The target is a bacterial four helix bundle protein.

Target sequence: MNYQSYKDLDIYKKAHKLAIEIHELSFKLPKFEMYEEGNQIRRSSKSVTSNIVEGFGRRRYKAEFVRFLTYSLASCDETRDHLDTLFETKSLKDKDKHGYFCEEYDHLGEMITNFIKSVELGHKTRIEDRVVNHKFLEGLWLKK

Starting binder: NEEKEERKLLRYFALYLEIRRKRRRRRAAGGEDDDDDEDFTAEELSELDPREARLFKRFVKEYRAAQ

This is the structural model for those sequences.
């Protein structure tokens, strides 16, 4: 039986955690941001997560999986831009929070990029030592 | 055939986003000021052969124009 779920993916776990933290941060911004950049960053951060879930649901087709993972990466980049805009407009004044989220989203972007590369290249030799991941990759591209 | 072309464009887009992320991290670390609009370096394009590098640059130009 295959126990794999999108919830087992490190990219999902990190994206989901960060989306919750961004959600909480957005309600501490100046009130007008409710309808402006705060709204946009809530949407983009949650899109990182939802695109991972959507890609995973289509994982049987490598092209579809990669497409949605790439959309997720784009949403990650968008969220990163929102953080800078919020800081530069002084809606987000806390330098430590800005630095934390920027580093976390940069790391998430790196993780998603590496995951896409793994999906595209089928790093089977590295994954073959893990039964669950080995079967997962076989399902993705060793089947026609 | 269209699937192979789409995957190539997605790989170019992912590479572009990776370059942007690395440039942001270098700026944050106080390194040289690599503007997102600057030409790509040989190191940034190191995974691409000369033909792919030209196609990648065209893709980025078209993407930027659509923004």
């Amino acid at each position: 039986m295959n126990y794999q779920s999108y919830k087992d993916l490190d990219i999902y776990k990190k994206a989901h955690k960060l989306a919750i933290e961004i959600h909480e941060l957005s309600f501490k911004l100046p009130k007008f941001e409710m309808y402006e950049e705060g709204n946009q960053i809530r949407r983009s951060s949650k899109s990182v997560t939802s695109n991972i879930v959507e890609g995973f649901g289509r994982r049987r087709y490598k092209a579809e999986f990669v497409r949605f993972l790439t959309y997720s990466l784009a949403s990650c980049d968008e969220t990163r831009d929102h953080l800078d805009t919020l800081f530069e407009t002084k809606s987000l004044k806390d330098k430590d929070k800005h630095g934390y989220f920027c580093e976390e989203y940069d790391h998430l972007g790196e993780m998603i990029t590496n995951f896409i590369k793994s999906v595209e290249l089928g790093h089977k030799t590295r994954i073959e030592d893990r039964v669950v991941n080995h079967k997962f990759l076989e399902g993705l591209w060793l089947k026609k | 055939n269209e699937e192979k072309e789409e995957r190539k464009l997605l790989r170019y887009f992912a590479l572009y986003l990776e370059i942007r992320r690395k440039r942001r991290r270098r700026r944050a670390a106080g390194g040289e000021d690599d503007d997102d609009d600057e030409d790509f370096t040989a190191e940034e394009l190191s995974e691409l052969d000369p033909r792919e590098a030209r196609l990648f640059k065209r893709f980025v130009k078209e993407y930027r124009a659509a923004q």

All structures and binding outcomes here are computed predictions, not measurements.

## Round 1: E47Q/Q67R

E47Q/Q67R brings essentially no predicted change from the starting binder, which remains the working design. Both positions lie in binder loops, and neither keeps a steady contact with the target before or after. Elsewhere, binder Phe13 comes off target Thr70 at no evident cost.

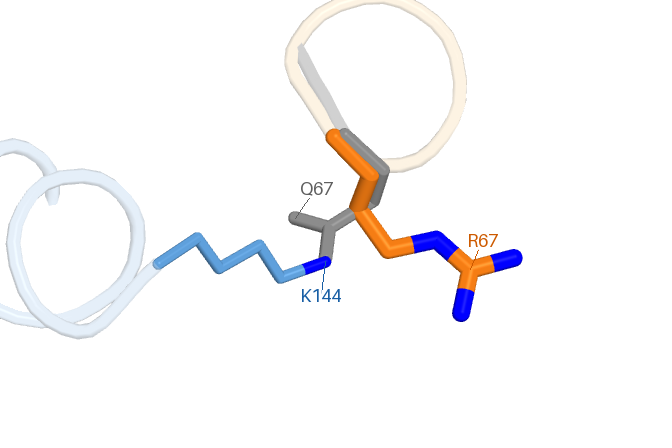
Q67R near target Lys144, with the old binder overlaid on the new pose, the old side chain gray, the new one orange and the target blue. These views use one predicted model apiece and draw its polar contacts as dashes; the description keeps to bonds found in a majority of the models.

## Round 2: L9N/L17V/R21M

The predicted affinity of L9N/L17V/R21M is lower than the working design's. In binder helix 1, Leu17 lies against target Leu73, Ala74 and Asp77, and Arg21 against target Asp106, Gly109 and Glu110, while Leu9 has no steady partner. The shorter valine may leave a gap, but the variant cannot be placed reliably, and the three mutations cannot be separated.

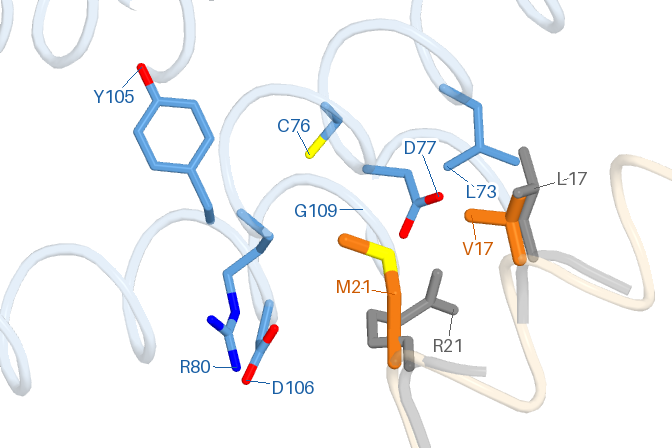
L17V and R21M among target residues including Leu73, Asp77, Asp106 and Gly109.

## Round 3: R7N/R11Q

The modelled interface for R7N/R11Q is worse than the working design's. On helix 1, binder Arg7 sits near the like charge of target Lys62, and binder Arg11 just grazes target Glu120. Any relief of that repulsion fails to make the pair useful, and the new pose is too uncertain to show why.

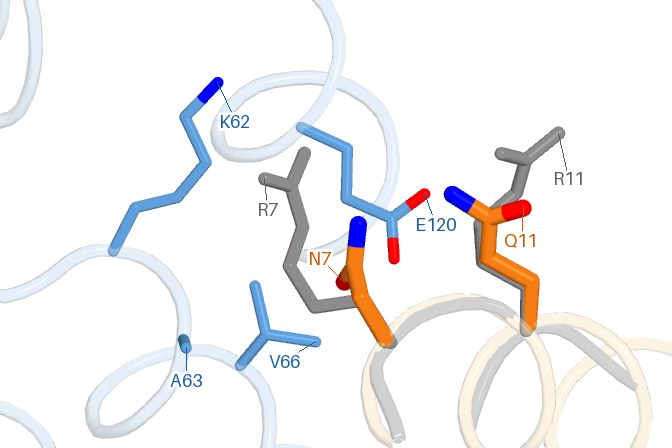
R7N/R11Q overlaid on the earlier pose, with target Lys62, Ala63, Val66 and Glu120.

## Round 4: R21Q/R24D

With R21Q/R24D, the binder's predicted hold is far looser. Binder Arg24, a helical turn beyond Arg21, forms salt bridges to target Asp77 and Asp106, despite lying against target Arg80. No dependable pose emerges, but removing two positive charges and bringing a carboxylate to this acidic patch plausibly turns attraction into repulsion.

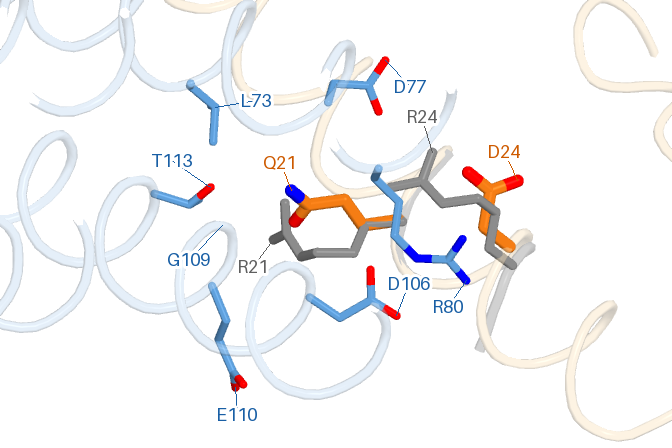
R21Q/R24D overlaid on the earlier pose, with target Asp77, Arg80, Asp106 and Glu110.

## Round 5: E18S

In this model, E18S appears to leave the binder worse at binding. Binder Glu18, on helix 1, only brushes target Thr113 and Lys117, and the variant's placement is uncertain, so contacts explain little. Serine might weaken the helix or forfeit a longer-range attraction to the lysine.

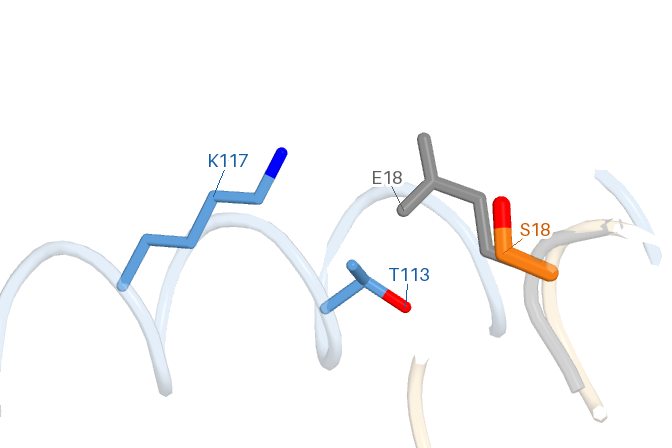
E18S beside target Thr113 and Lys117.

## Round 6: R21E

If the binder acquires R21E, the complex is expected to be far less stable. This isolates binder Arg21, which rests on target Asp106, Gly109 and Glu110. There is no trustworthy new pose, but a glutamate facing two carboxylates makes charge repulsion the natural reading.

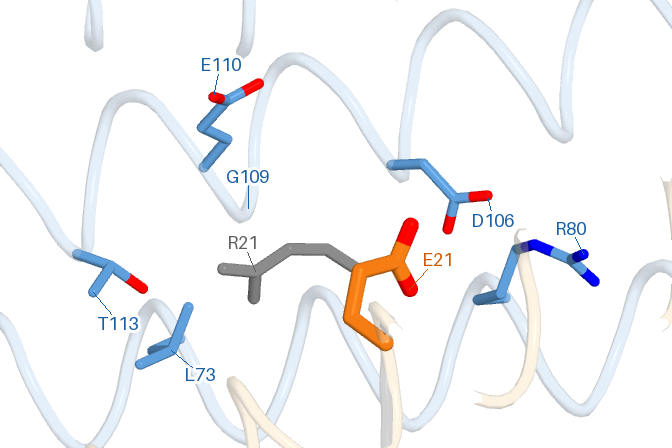
R21E overlaid on the earlier pose, with target Asp106, Gly109 and Glu110.

## Round 7: R7Y

R7Y is a predicted improvement and becomes the working design. Where binder Arg7 crowded the positive charge of target Lys62, Tyr7 packs against target Ala63 and Val66 and hydrogen-bonds to target Glu120. Binder Leu9 also gains packing with target Trp141, and binder Glu18 with target Thr113. The ring covering a small hydrophobic patch probably matters, since asparagine also removed the charge without benefit, albeit alongside R11Q.

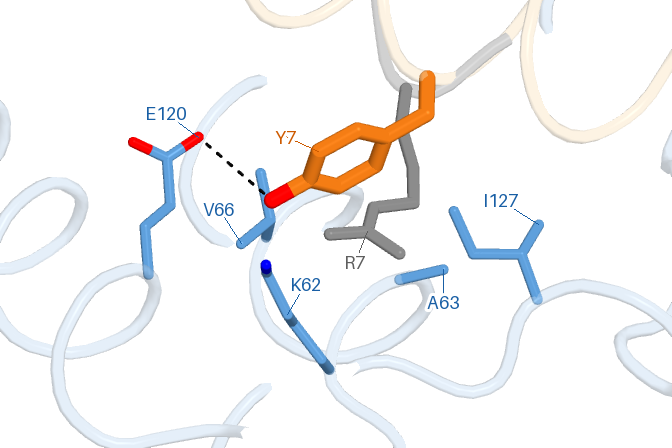
R7Y with target Lys62, Ala63, Val66 and Glu120, the old binder overlaid on the new pose.

## Round 8: L9N/A28R

L9N/A28R seems to have higher affinity in the model, and both mutations are carried forward. Late in helix 1, binder Arg28 reaches target Gly99 and Cys102, where alanine had no steady contact. Binder Asn9 gives up leucine's packing on target Trp141, and as the pose shifts, binder Leu10, Phe13 and Phe59 leave target Phe136, Leu140 and Trp141, respectively. The new reach may outweigh those losses, though neither mutation is tested alone.

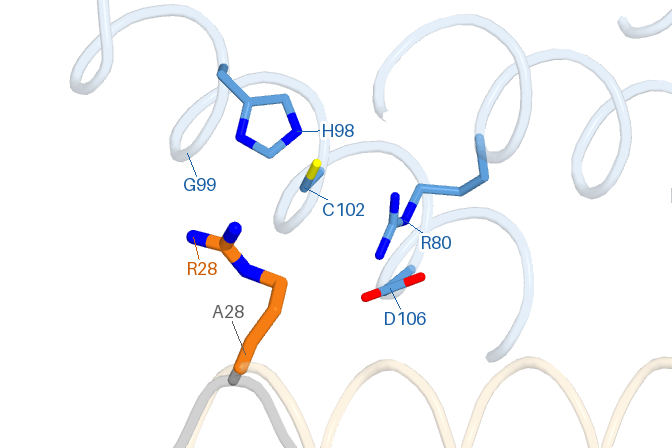
A28R among target Arg80, His98, Gly99, Cys102 and Asp106.

## Round 9: E62A

The computed interface for E62A is about equal to the working design's, so the mutation is not kept. Binder position 62 lies on helix 2 and engages the target with neither side chain, which fits the indifference.

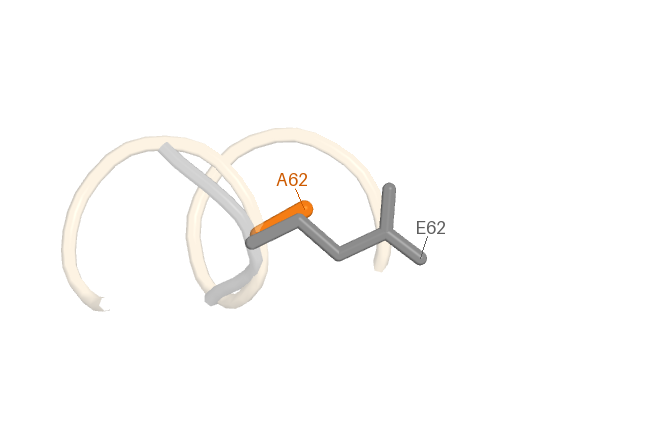
E62A, with no target residue close enough to draw.

## Round 10: E18F/R24H

E18F/R24H greatly loosens the predicted hold. By now binder Glu18 forms a salt bridge to target Lys117, while binder Arg24 still bridges target Asp77 and Asp106. Phenylalanine has no charge, and histidine is short and mostly neutral, so both sets of ion pairs are probably lost, although no reliable pose confirms it.

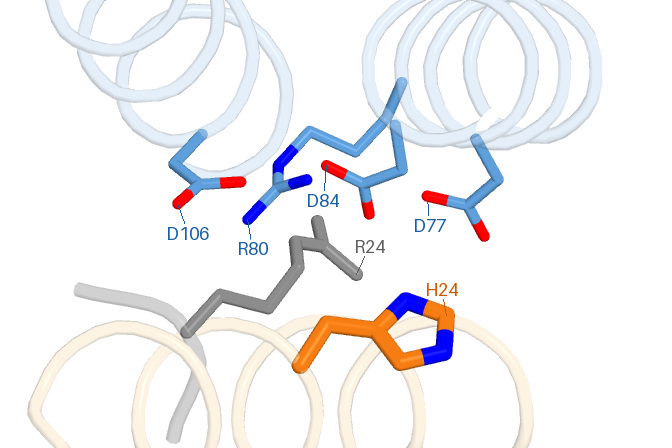
R24H with target Asp77, Arg80, Asp84 and Asp106.

## Round 11: R21M/D37S

In this model, R21M/D37S appears to make the binder better at binding, and the pair joins the working design. Binder Met21 keeps arginine's packing on target Asp106 and Glu110, though not Gly109, while binder loop position 37 has no steady contact either way. The pose shifts, bringing binder Leu10 onto target Val66 and binder Arg27 near the like charge of target Arg80. Position 21 can evidently manage with a long neutral chain, which casts suspicion on L17V in round 2, though the background differed.

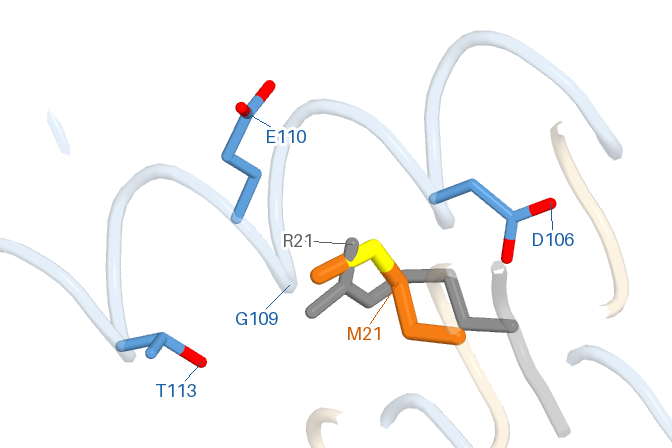
R21M with target Asp106, Gly109, Glu110 and Thr113.

## Round 12: A29K/K57I

Given A29K/K57I, the complex is predicted to be much less stable. Neither binder position, on helices 1 and 2 respectively, holds a target contact before or after. Yet the pose shifts: binder Leu10 leaves target Val66, and target Asp106 loses its salt bridge with binder Arg24 and its packing with binder Arg25. The effect looks indirect, and its origin is unclear.

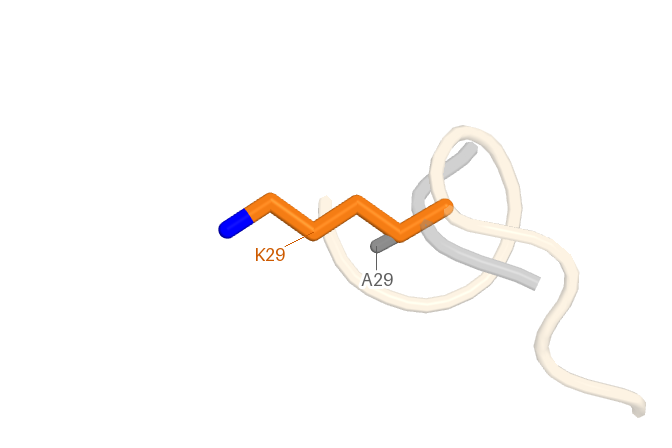
A29K, the old binder overlaid on the new pose, with no target residue near enough to draw.

## Round 13: E6Y

E6Y is a large predicted regression from the working design. Binder Glu6, early in helix 1, paired with target Arg67 at the start but has no steady partner now. The tyrosine variant cannot be placed with confidence, so the contacts leave this loss unexplained.

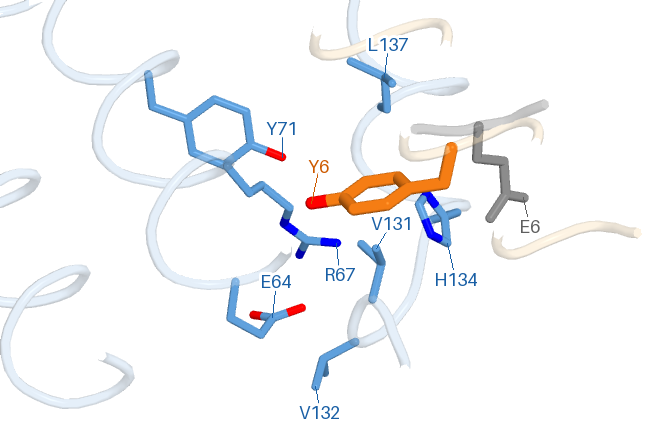
E6Y overlaid on the earlier pose, with target Glu64, Arg67, Tyr71 and His134.

## Round 14: L17F/R24S

The computed affinity of L17F/R24S is far lower. Binder Leu17 fits against target Leu73, Ala74 and Asp77, where a rigid ring may be too bulky. Serine also lacks the reach and charge with which binder Arg24 bridges target Asp77 and Asp106. Either could be responsible, and the new pose is unresolved.

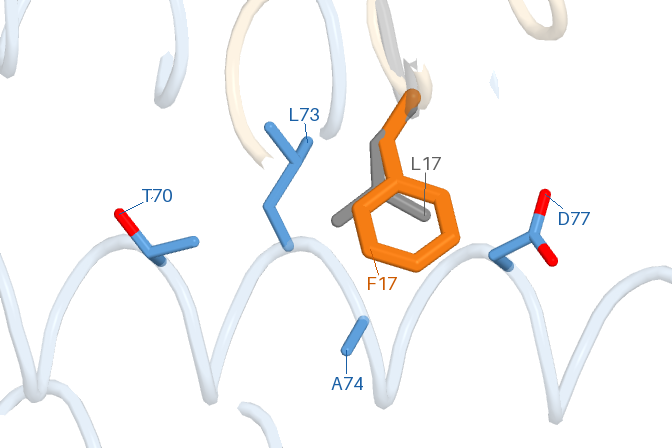
L17F overlaid on the earlier pose, with target Thr70, Leu73, Ala74 and Asp77.

## Round 15: E6R/L17R

The predicted interface for E6R/L17R is far worse than the working design's. Arginine at binder position 17 would put a charge where leucine covers target Leu73 and Ala74, plausibly a costly burial even with target Asp77 nearby. But the pose is uncertain, and binder Glu6, despite lacking a steady contact, has already proved sensitive on its own.

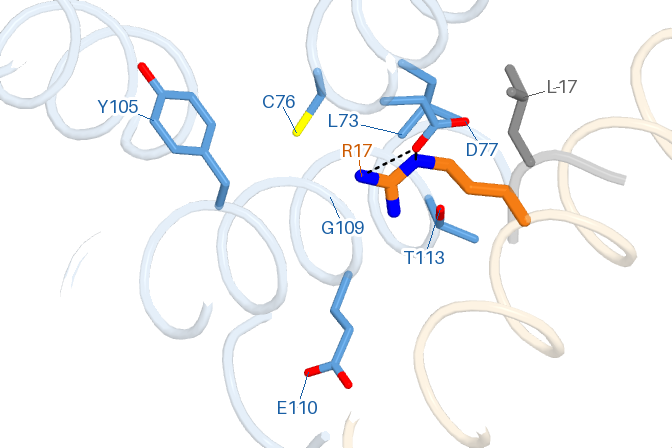
L17R among target residues including Leu73, Cys76, Asp77 and Tyr105.

## Round 16: L10I

L10I leaves the predicted hold neither appreciably tighter nor looser, and leucine stays. At this helix 1 position of the binder, both isomers rest on target Val66, Arg67 and Thr70, suggesting that the surface accepts either branching pattern.

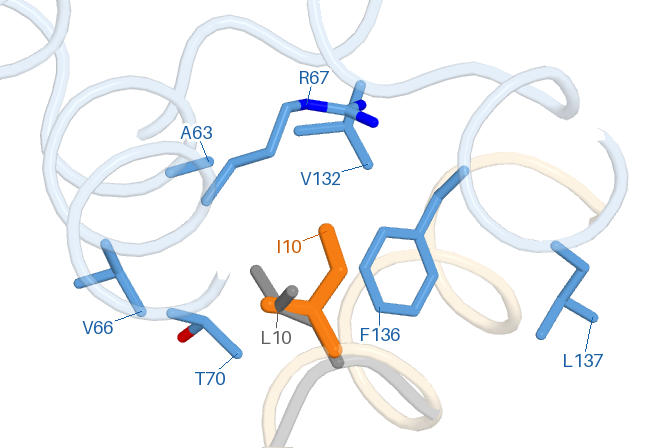
L10I among target residues including Val66, Arg67 and Thr70.

## Round 17: F13L/A14V/M21R

In this model, F13L/A14V/M21R appears to improve binding, and all three helix 1 mutations are kept. Binder Leu13 retains target Thr70 but lets go of Ala74. Binder Val14 packs against target Thr70 and Leu73, which alanine only skimmed, and the restored binder Arg21 adds target Gly109 and a hydrogen bond to Thr113 to methionine's contacts.

The pose shifts, parting binder Leu10 from target Val66 and binder Glu18 from target Thr113, and breaking a salt bridge between binder Arg28 and target Asp106. Fuller packing and the hydrogen bond may compensate, but no single mutation can take the credit.

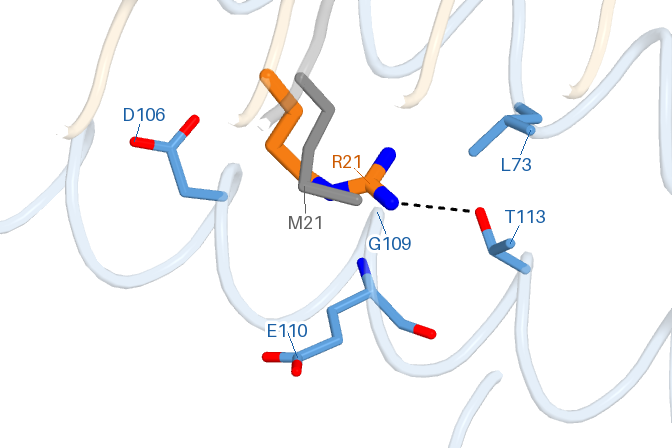
M21R with target Leu73, Asp106, Gly109, Glu110 and Thr113.

## Round 18: E3V/L13M/R24I

If the binder takes on E3V/L13M/R24I, the modelled complex is far less stable. Binder position 3 has no steady contact either way, and binder Met13 meets target Thr70 as leucine did. Binder Ile24, however, loses arginine's salt bridge to target Asp77 and scarcely reaches target Arg80 and Asp84. In the shifted pose, binder Tyr7 gains target Lys62, and binder Asp35 escapes the like charge of target Asp84. The lost bridge is the likeliest cause, though it is not isolated.

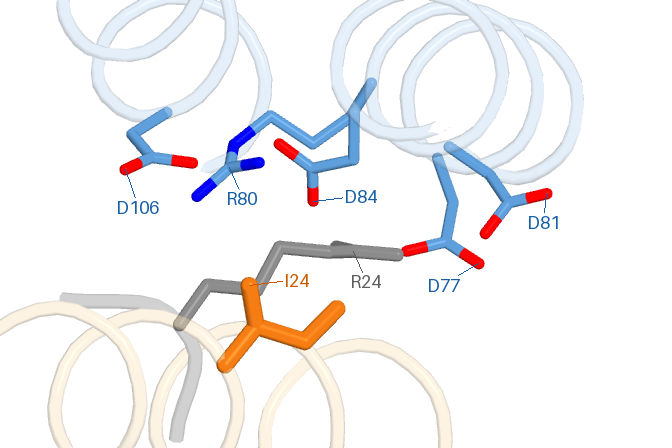
R24I with target Asp77, Arg80, Asp81, Asp84 and Asp106.

## Round 19: N1H/R25A/A66E

N1H/R25A/A66E brings no real predicted change and is not kept. Binder positions 1, in a loop, and 66, on helix 2, have no steady contacts before or after. Binder Arg25 packs against target Asp106 and pairs with target Glu110; alanine does neither, and the pose shifts. That salt bridge seems dispensable, unless the other changes mask its loss.

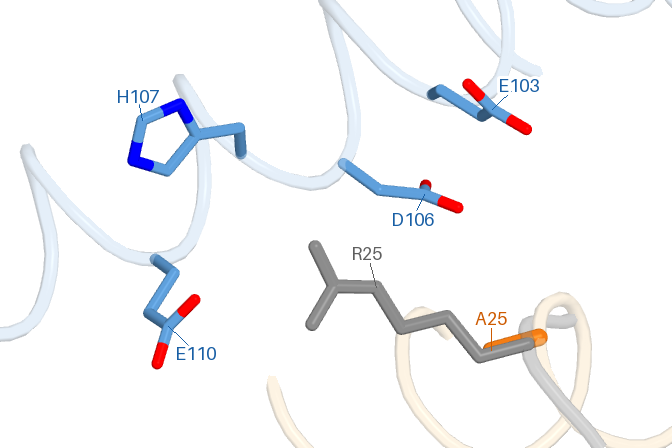
R25A with target Glu103, Asp106, His107 and Glu110.

## The final design

The best design comes from round 17, carries R7Y/L9N/F13L/A14V/A28R/D37S, and is predicted to bind far better than the start, with a confidently modelled interface.

Final sequence: NEEKEEYKNLRYLVLYLEIRRKRRRRRRAGGEDDDDSEDFTAEELSELDPREARLFKRFVKEYRAAQ

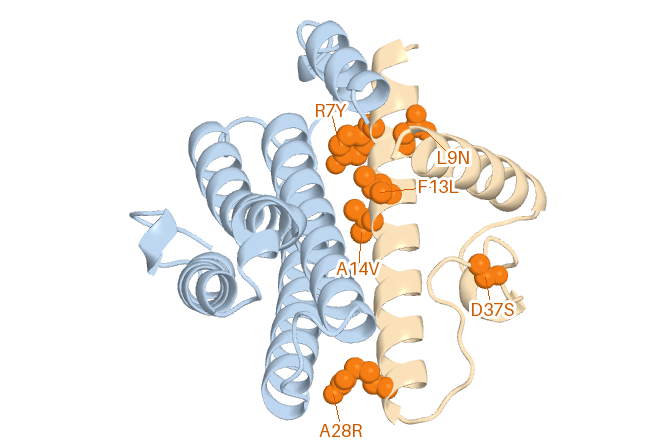
The final complex, with the target pale blue, the binder pale orange and side chains that differ from the start as orange spheres.

## What this target wants

The predictions favor an interface carried by binder helix 1, with a hydrophobic stretch followed by a basic one. The first calls for tyrosine at position 7, over target Ala63 and Val66, and moderate aliphatic side chains at 10, 13, 14 and 17, around target Thr70, Leu73 and Ala74. Binder Glu18 supplies a partner for target Lys117.

In the basic stretch, binder Arg20 and Arg24 pair with target Asp77, binder Arg27 pairs with target Asp84, and binder Arg28 reaches target Cys102. Binder position 21 suits a long side chain, arginine or methionine, against target Asp106 and Glu110, while binder Arg25 seems more negotiable.

On the binder, the predictions disfavor glutamate at 21, serine at 18 and tyrosine at 6. Every variant replacing Leu17 or Arg24 also fares worse, though always with other mutations present. Even positions without target contacts deserve care, since changing them can shift the modelled pose.